User: The target is lactoylglutathione lyase from Weissella.

Target sequence: MRVRKFSPLQIPAKNVPNAVRFYREVFDLPTEFGINESRHLYFDQHAIVFTEDPAAEPITVQVVVRDHRESVENHFINYEVKESKPAAESDDGRHIIFYLDDIDGNHIEVIANK

Starting minibinder sequence: MIKEFEYAGWKVKLIQDGNKVTAHRIDPRGRKLKSRFLFPDEVDDENFKIAIEEAKNVVEFMNELARKNS

Expert: Every structure and binding outcome here comes from prediction, not from measurement.

User: What is the verdict on mutating the binder's asparagine 57 to threonine?

Expert: Neutral, by prediction. On the binder's helix, Asn57 rests against the target's Arg21, and threonine does the same, so either small polar side chain seems adequate. The starting design remains the parent.

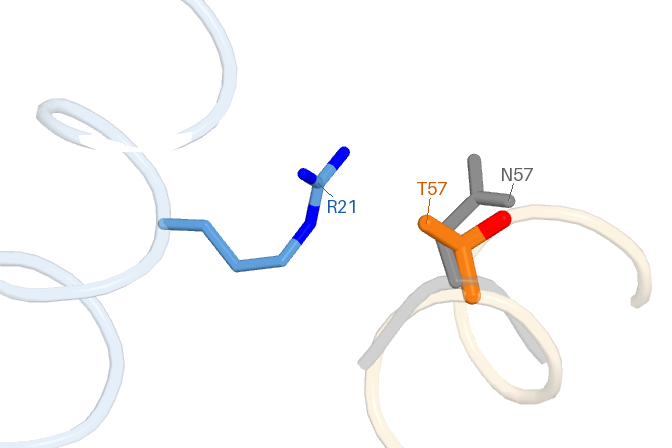
Asparagine 57 to threonine beside target Arg21, with the old side chain gray, the new one orange and target residues blue. Here and below, any dashes link polar atoms that lie close in one sampled model; only those that persist from model to model count as bonds in the text.

User: How would binding shift if the binder took on valine 58 to threonine?

Expert: It would probably strengthen. Threonine keeps valine's contact from the helix to target Glu25 and adds a hydrogen bond to target Arg24, while binder Met62 trades target Glu80 for Glu25. A hydroxyl on a side chain of similar shape likely suits this charged patch. This candidate becomes the parent.

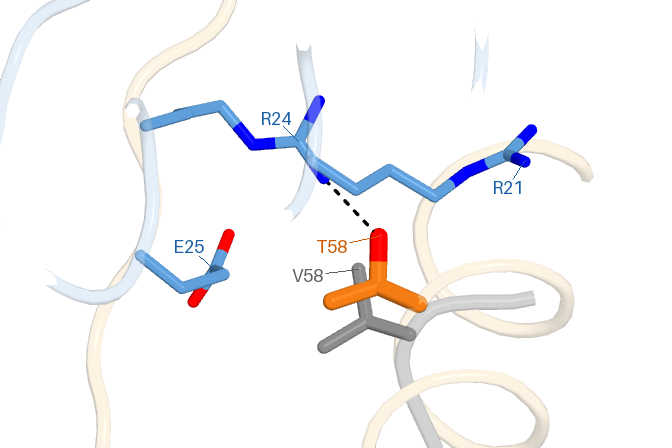
Valine 58 to threonine, with target Arg21, Arg24 and Glu25.

User: Would one anticipate weaker binding than the parent's with phenylalanine 37 to tryptophan plus leucine 38 to tryptophan?

Expert: Yes, weaker binding is predicted. Both sit on the binder's fourth strand, where residue 38 still pairs its backbone with target Thr31 and Phe33. The larger rings add packing against target Thr31 and Glu32, but binder Arg36 loses its hydrogen bond to the target's Asp28 backbone, and binder Glu54 nears the like-charged target Glu37. The bulk may disturb the fit, though neither mutation can be blamed alone.

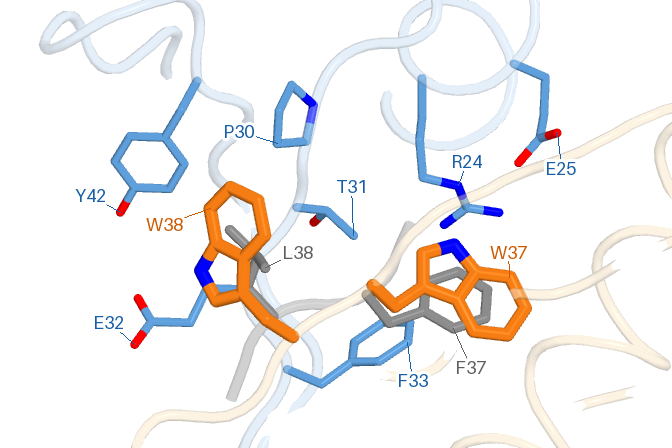
Phenylalanine 37 and leucine 38 to tryptophan, with target Arg24 and Pro30 through Phe33.

User: Claim: a candidate with phenylalanine 61 to serine binds about as well as the parent. True or false?

Expert: False; it is predicted to bind far worse. Phe61 reaches from the binder's helix to nestle among target Asn18, Arg21, Phe22 and Ile103. Serine only grazes Arg21, and binder Met62 slips off target Glu25. The likely cost is leaving bare the surface that the aromatic ring covers.

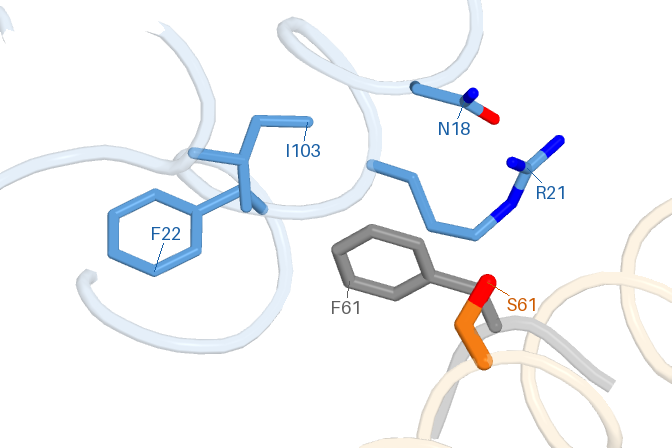
Phenylalanine 61 to serine, with target Asn18, Arg21, Phe22 and Ile103.

User: How is the thermodynamic favorability of binding affected by arginine 31 to threonine together with threonine 58 to tyrosine?

Expert: It is predicted to fall sharply. On the binder's fourth strand, Thr31 still touches target Asn78 but lacks arginine's salt bridge to Glu80 and hydrogen bond to the Ile77 backbone. Binder Tyr58 stays against target Glu25 but loses the hydrogen bond to Arg24. Either mutation could be responsible, and neither is kept.

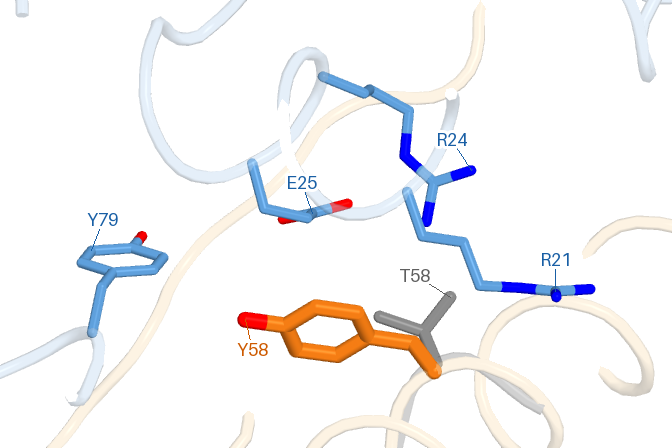
Threonine 58 to tyrosine, with target Arg21, Arg24, Glu25 and Tyr79.

User: Statement: arginine 29 to glutamate would impair recognition of the target. True?

Expert: Not true; predicted recognition stays steady. In the parent this loop arginine only brushes target Glu80, and glutamate makes no lasting contact, which may be why the charge reversal is tolerated. The parent is unchanged.

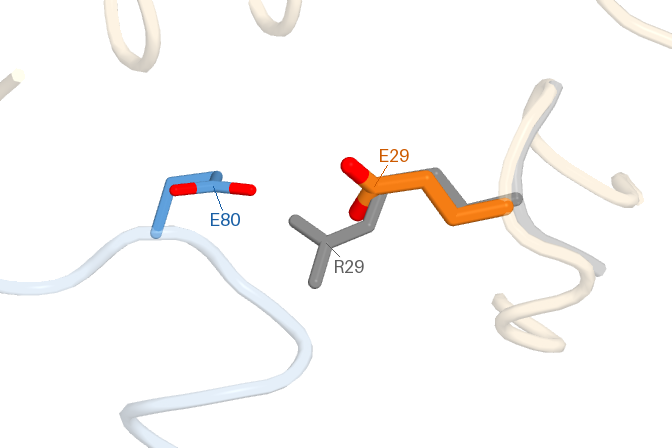
Arginine 29 to glutamate, with target Glu80.

User: What is the verdict on phenylalanine 39 to valine with asparagine 69 to threonine?

Expert: Strongly detrimental, by prediction. In a binder loop, Val39 retains contact with target Phe33, though with a smaller side chain. Near the helix's end, binder Asn69 hydrogen-bonds to the target's Glu80 backbone and leans on Lys82, whereas threonine bonds to the Glu80 side chain and leaves Lys82. Losing the aromatic ring or the backbone bond could matter, but their effects cannot be separated here.

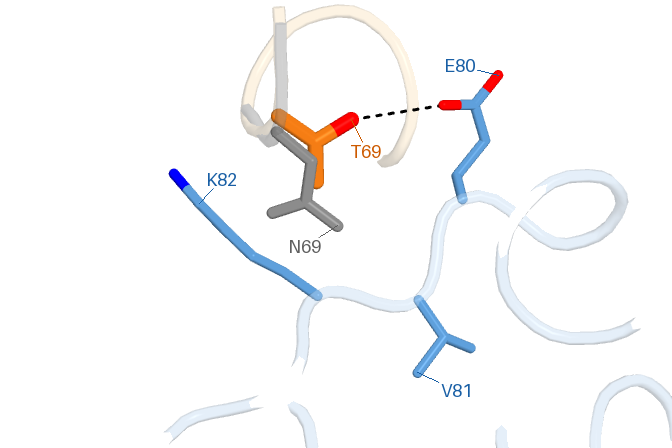
Asparagine 69 to threonine, with target Glu80, Val81 and Lys82.

User: How would binding shift with glutamate 54 to tyrosine?

Expert: It would likely weaken a great deal. Glu54, on the binder's helix, forms salt bridges with target Arg21 and Arg24 and touches Phe33. Tyrosine preserves only the Phe33 contact, suggesting that the negative charge is what counts.

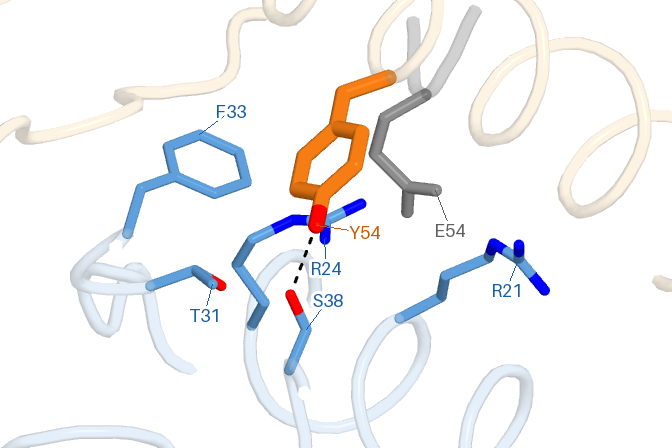
Glutamate 54 to tyrosine, with target Arg21, Arg24 and Phe33.

User: Would one anticipate a candidate with glutamate 54 to isoleucine to bind less well than the parent?

Expert: Yes, much weaker binding is expected. The prediction cannot place this candidate reliably on the target, so its contacts are unknown. A hydrocarbon side chain cannot form glutamate's salt bridges, which is a plausible cause.

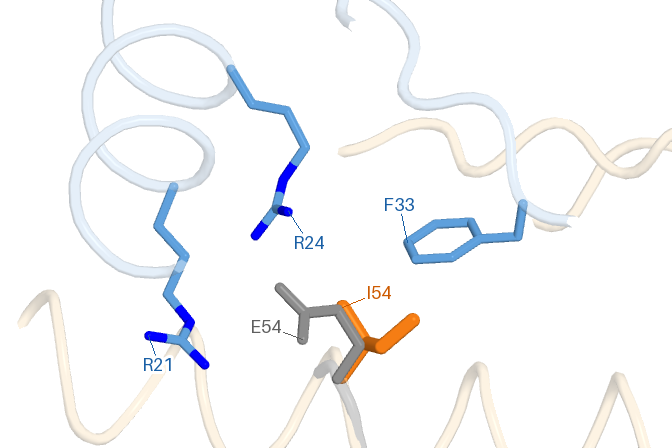
Glutamate 54 to isoleucine, with target Arg21, Arg24 and Phe33.

User: Claim: leucine 65 to asparagine plus asparagine 69 to leucine leaves binding about equal to the parent's. True or false?

Expert: False; modelled binding is worse. Position 65 on the binder's helix meets the target only lightly with either residue. Binder Leu69 cannot reproduce asparagine's hydrogen bond to the target's Glu80 backbone, and binder Met62 and Ala66 also lose their packing. This end of the helix appears to loosen, through either mutation or both.

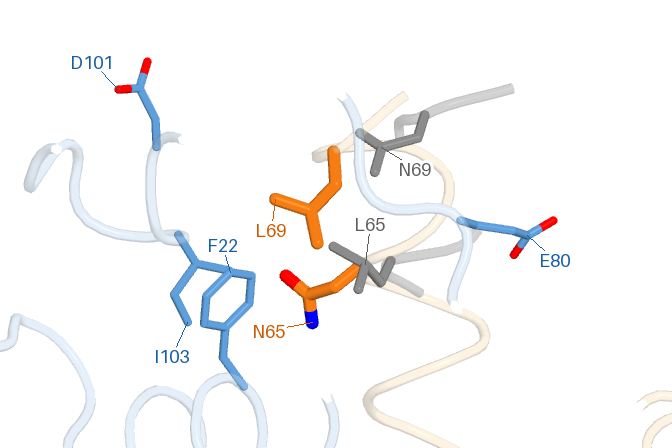
Leucine 65 to asparagine and asparagine 69 to leucine, with the parent laid onto the new pose near target Phe22, Glu80 and Ile103.

User: What does arginine 31 to glutamate do to the favorability of binding?

Expert: It is essentially unaffected in the prediction. Glutamate gives up the links to target Ile77 and Glu80 and only skims Asn78, but binder Arg29 picks up hydrogen bonds to the target's Ile77 and Asn78 backbones, perhaps compensating. This tolerance hints that Tyr58 is the costlier mutation in the earlier pair. The parent keeps Arg31.

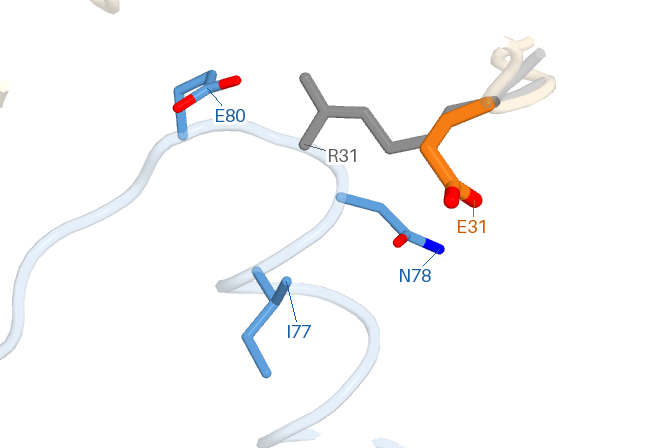
Arginine 31 to glutamate, with target Ile77, Asn78 and Glu80.

User: Statement: glutamate 54 to alanine would impair recognition. True?

Expert: True; recognition is predicted to suffer badly. Alanine touches target Ile35 but forms no salt bridge to Arg21 or Arg24. With small, branched and aromatic replacements all faring poorly, lost charge is a likelier explanation than size.

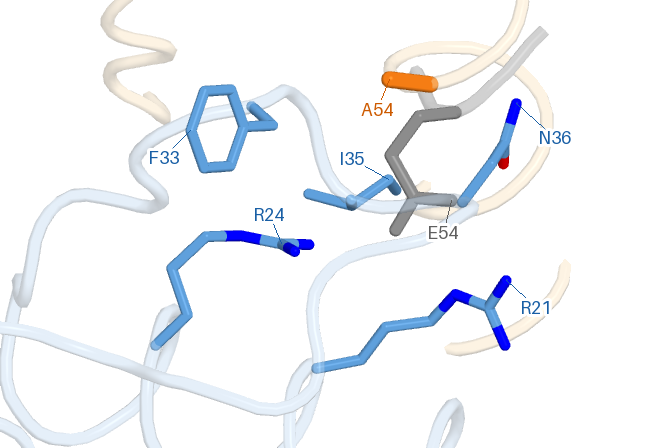
Glutamate 54 to alanine, with target Arg21, Arg24, Phe33 and Ile35.

User: What is the verdict on leucine 33 to glutamine?

Expert: Beneficial, by prediction. Leu33, on the binder's fourth strand, lies against target Tyr79. Glutamine holds that contact while its amide adds a hydrogen bond to the target's Asn78 backbone, which probably explains the gain. This candidate, carrying Thr58 and Gln33, becomes the parent.

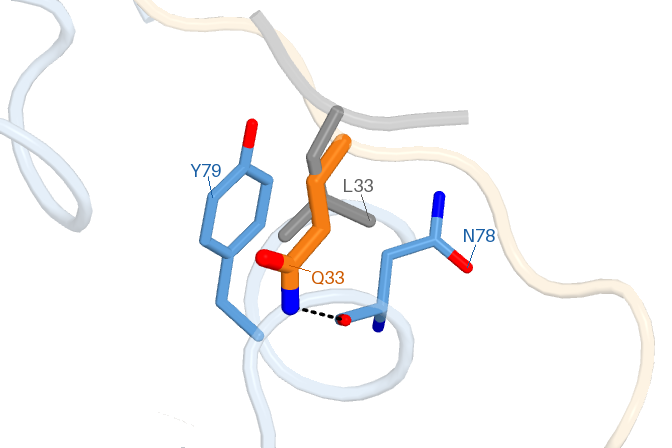
Leucine 33 to glutamine, with target Asn78 and Tyr79.

User: How would binding shift with glutamate 54 to lysine and methionine 62 to alanine?

Expert: It would likely weaken greatly, and no dependable arrangement of the complex emerges. Lysine puts a positive charge where the parent's helix pairs with target Arg21 and Arg24, while alanine removes most of a side chain that rests on target Glu25 and Tyr79. Repulsion is plausible, but each mutation's share is unknown.

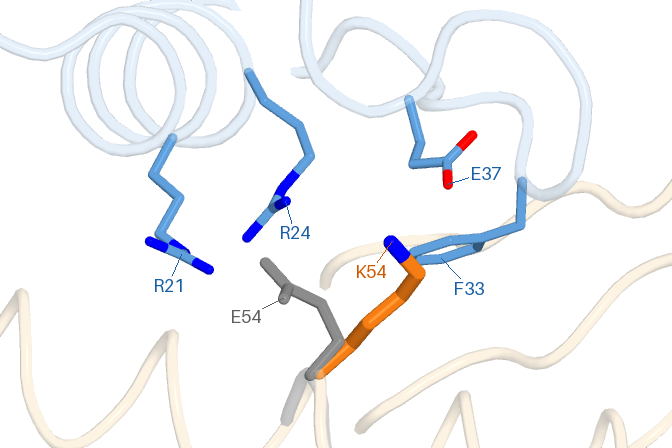
Glutamate 54 to lysine, with the candidate laid onto the parent's pose near target Arg21, Arg24, Phe33 and Glu37.

User: Would one anticipate weaker binding from phenylalanine 37 to leucine?

Expert: No, comparable binding is predicted. From the binder's fourth strand, leucine meets target Arg24 and Phe33 just as phenylalanine does, so an aromatic ring seems unnecessary here. The parent keeps Phe37.

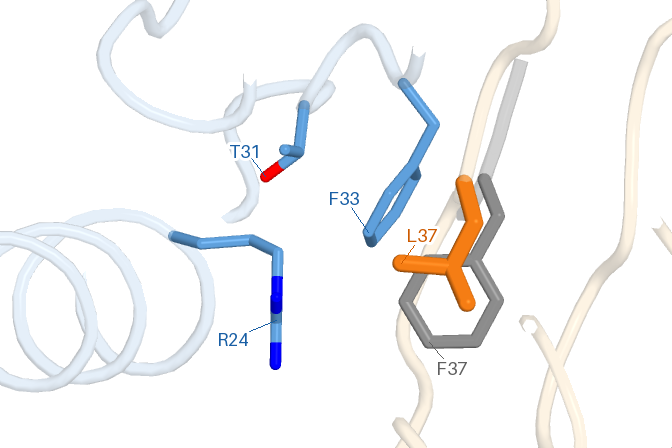
Phenylalanine 37 to leucine, with target Arg24, Thr31 and Phe33.

User: Claim: a candidate with serine 35 to histidine and the parent bind about equally. True or false?

Expert: False; the candidate is predicted to bind worse. Ser35, on the same binder strand, hydrogen-bonds to target Glu25. Histidine merely presses against target Arg24 and Glu25, and neighboring binder Arg36 loses its hold on target Asp28 and Pro30. The ring may be too large for the strand to sit closely, and Ser35 stays.

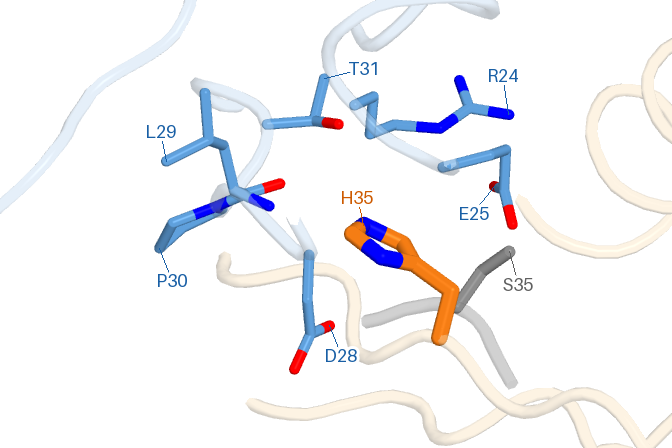
Serine 35 to histidine, with target Arg24, Glu25, Asp28 and Pro30.

User: How is the favorability of binding affected by tryptophan 10 to alanine with aspartate 27 to serine?

Expert: It is predicted to go up. Position 10, on the binder's second strand, has no stable target contact either way. On its third strand, serine removes a negative charge close to target Glu80. Binder Arg29 gains packing on that glutamate, while binder Arg31 loses its bonds to target Ile77 and Glu80. Relief of repulsion is a reasonable explanation, but neither mutation is tested alone. Both are carried forward.

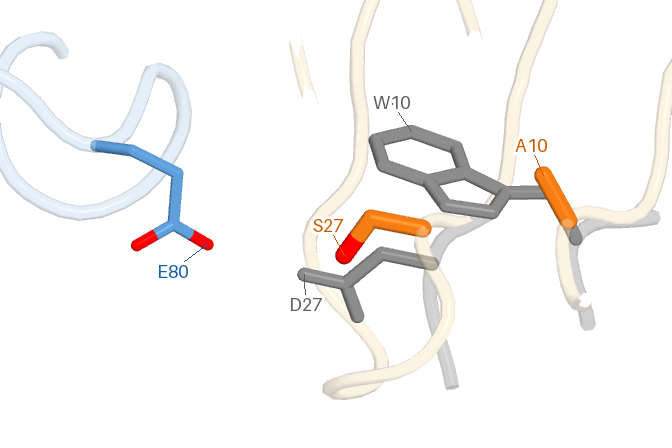
Tryptophan 10 to alanine and aspartate 27 to serine, with target Glu80.

User: Which candidate is best overall?

Expert: The one combining Ala10, Ser27, Gln33 and Thr58. It is predicted to bind far better than the starting design, and its interface is modelled with confidence.

Its sequence: MIKEFEYAGAKVKLIQDGNKVTAHRISPRGRKQKSRFLFPDEVDDENFKIAIEEAKNTVEFMNELARKNS

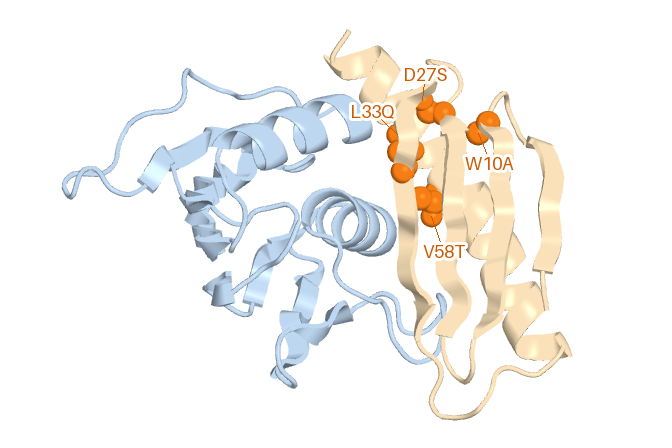
The whole final complex, with the target pale blue, the binder pale orange and side chains that differ from the start as orange spheres.

User: What does this target want from a binder?

Expert: On the binder's helix, the predictions favor glutamate at 54 to pair with target Arg21 and Arg24, and a large hydrophobic ring at 61 against target Phe22 and Ile103. They also favor threonine at 58, compact and able to hydrogen-bond to target Arg24. Met62 and Asn69, like the binder's loop residue Phe39, seem worth keeping, though that evidence comes only from paired mutations.

Along the binder's fourth strand, they favor glutamine at 33 reaching the target's Asn78 backbone and a small serine at 35 bonding to target Glu25. Beside these, binder Arg36 pairs with target Asp28, and the backbone of binder Leu38 joins target Thr31 and Phe33. Position 37 accepts leucine or phenylalanine, and binder positions 29, 31 and 57 tolerate the single mutations tried.

The predictions argue against losing the negative charge at 54, cutting 61 down to a small polar residue, or adding bulk at 35 or at 37 and 38 together. Less certainly, they disfavor tyrosine at 58 and an acidic residue at 27, next to the target's Glu80.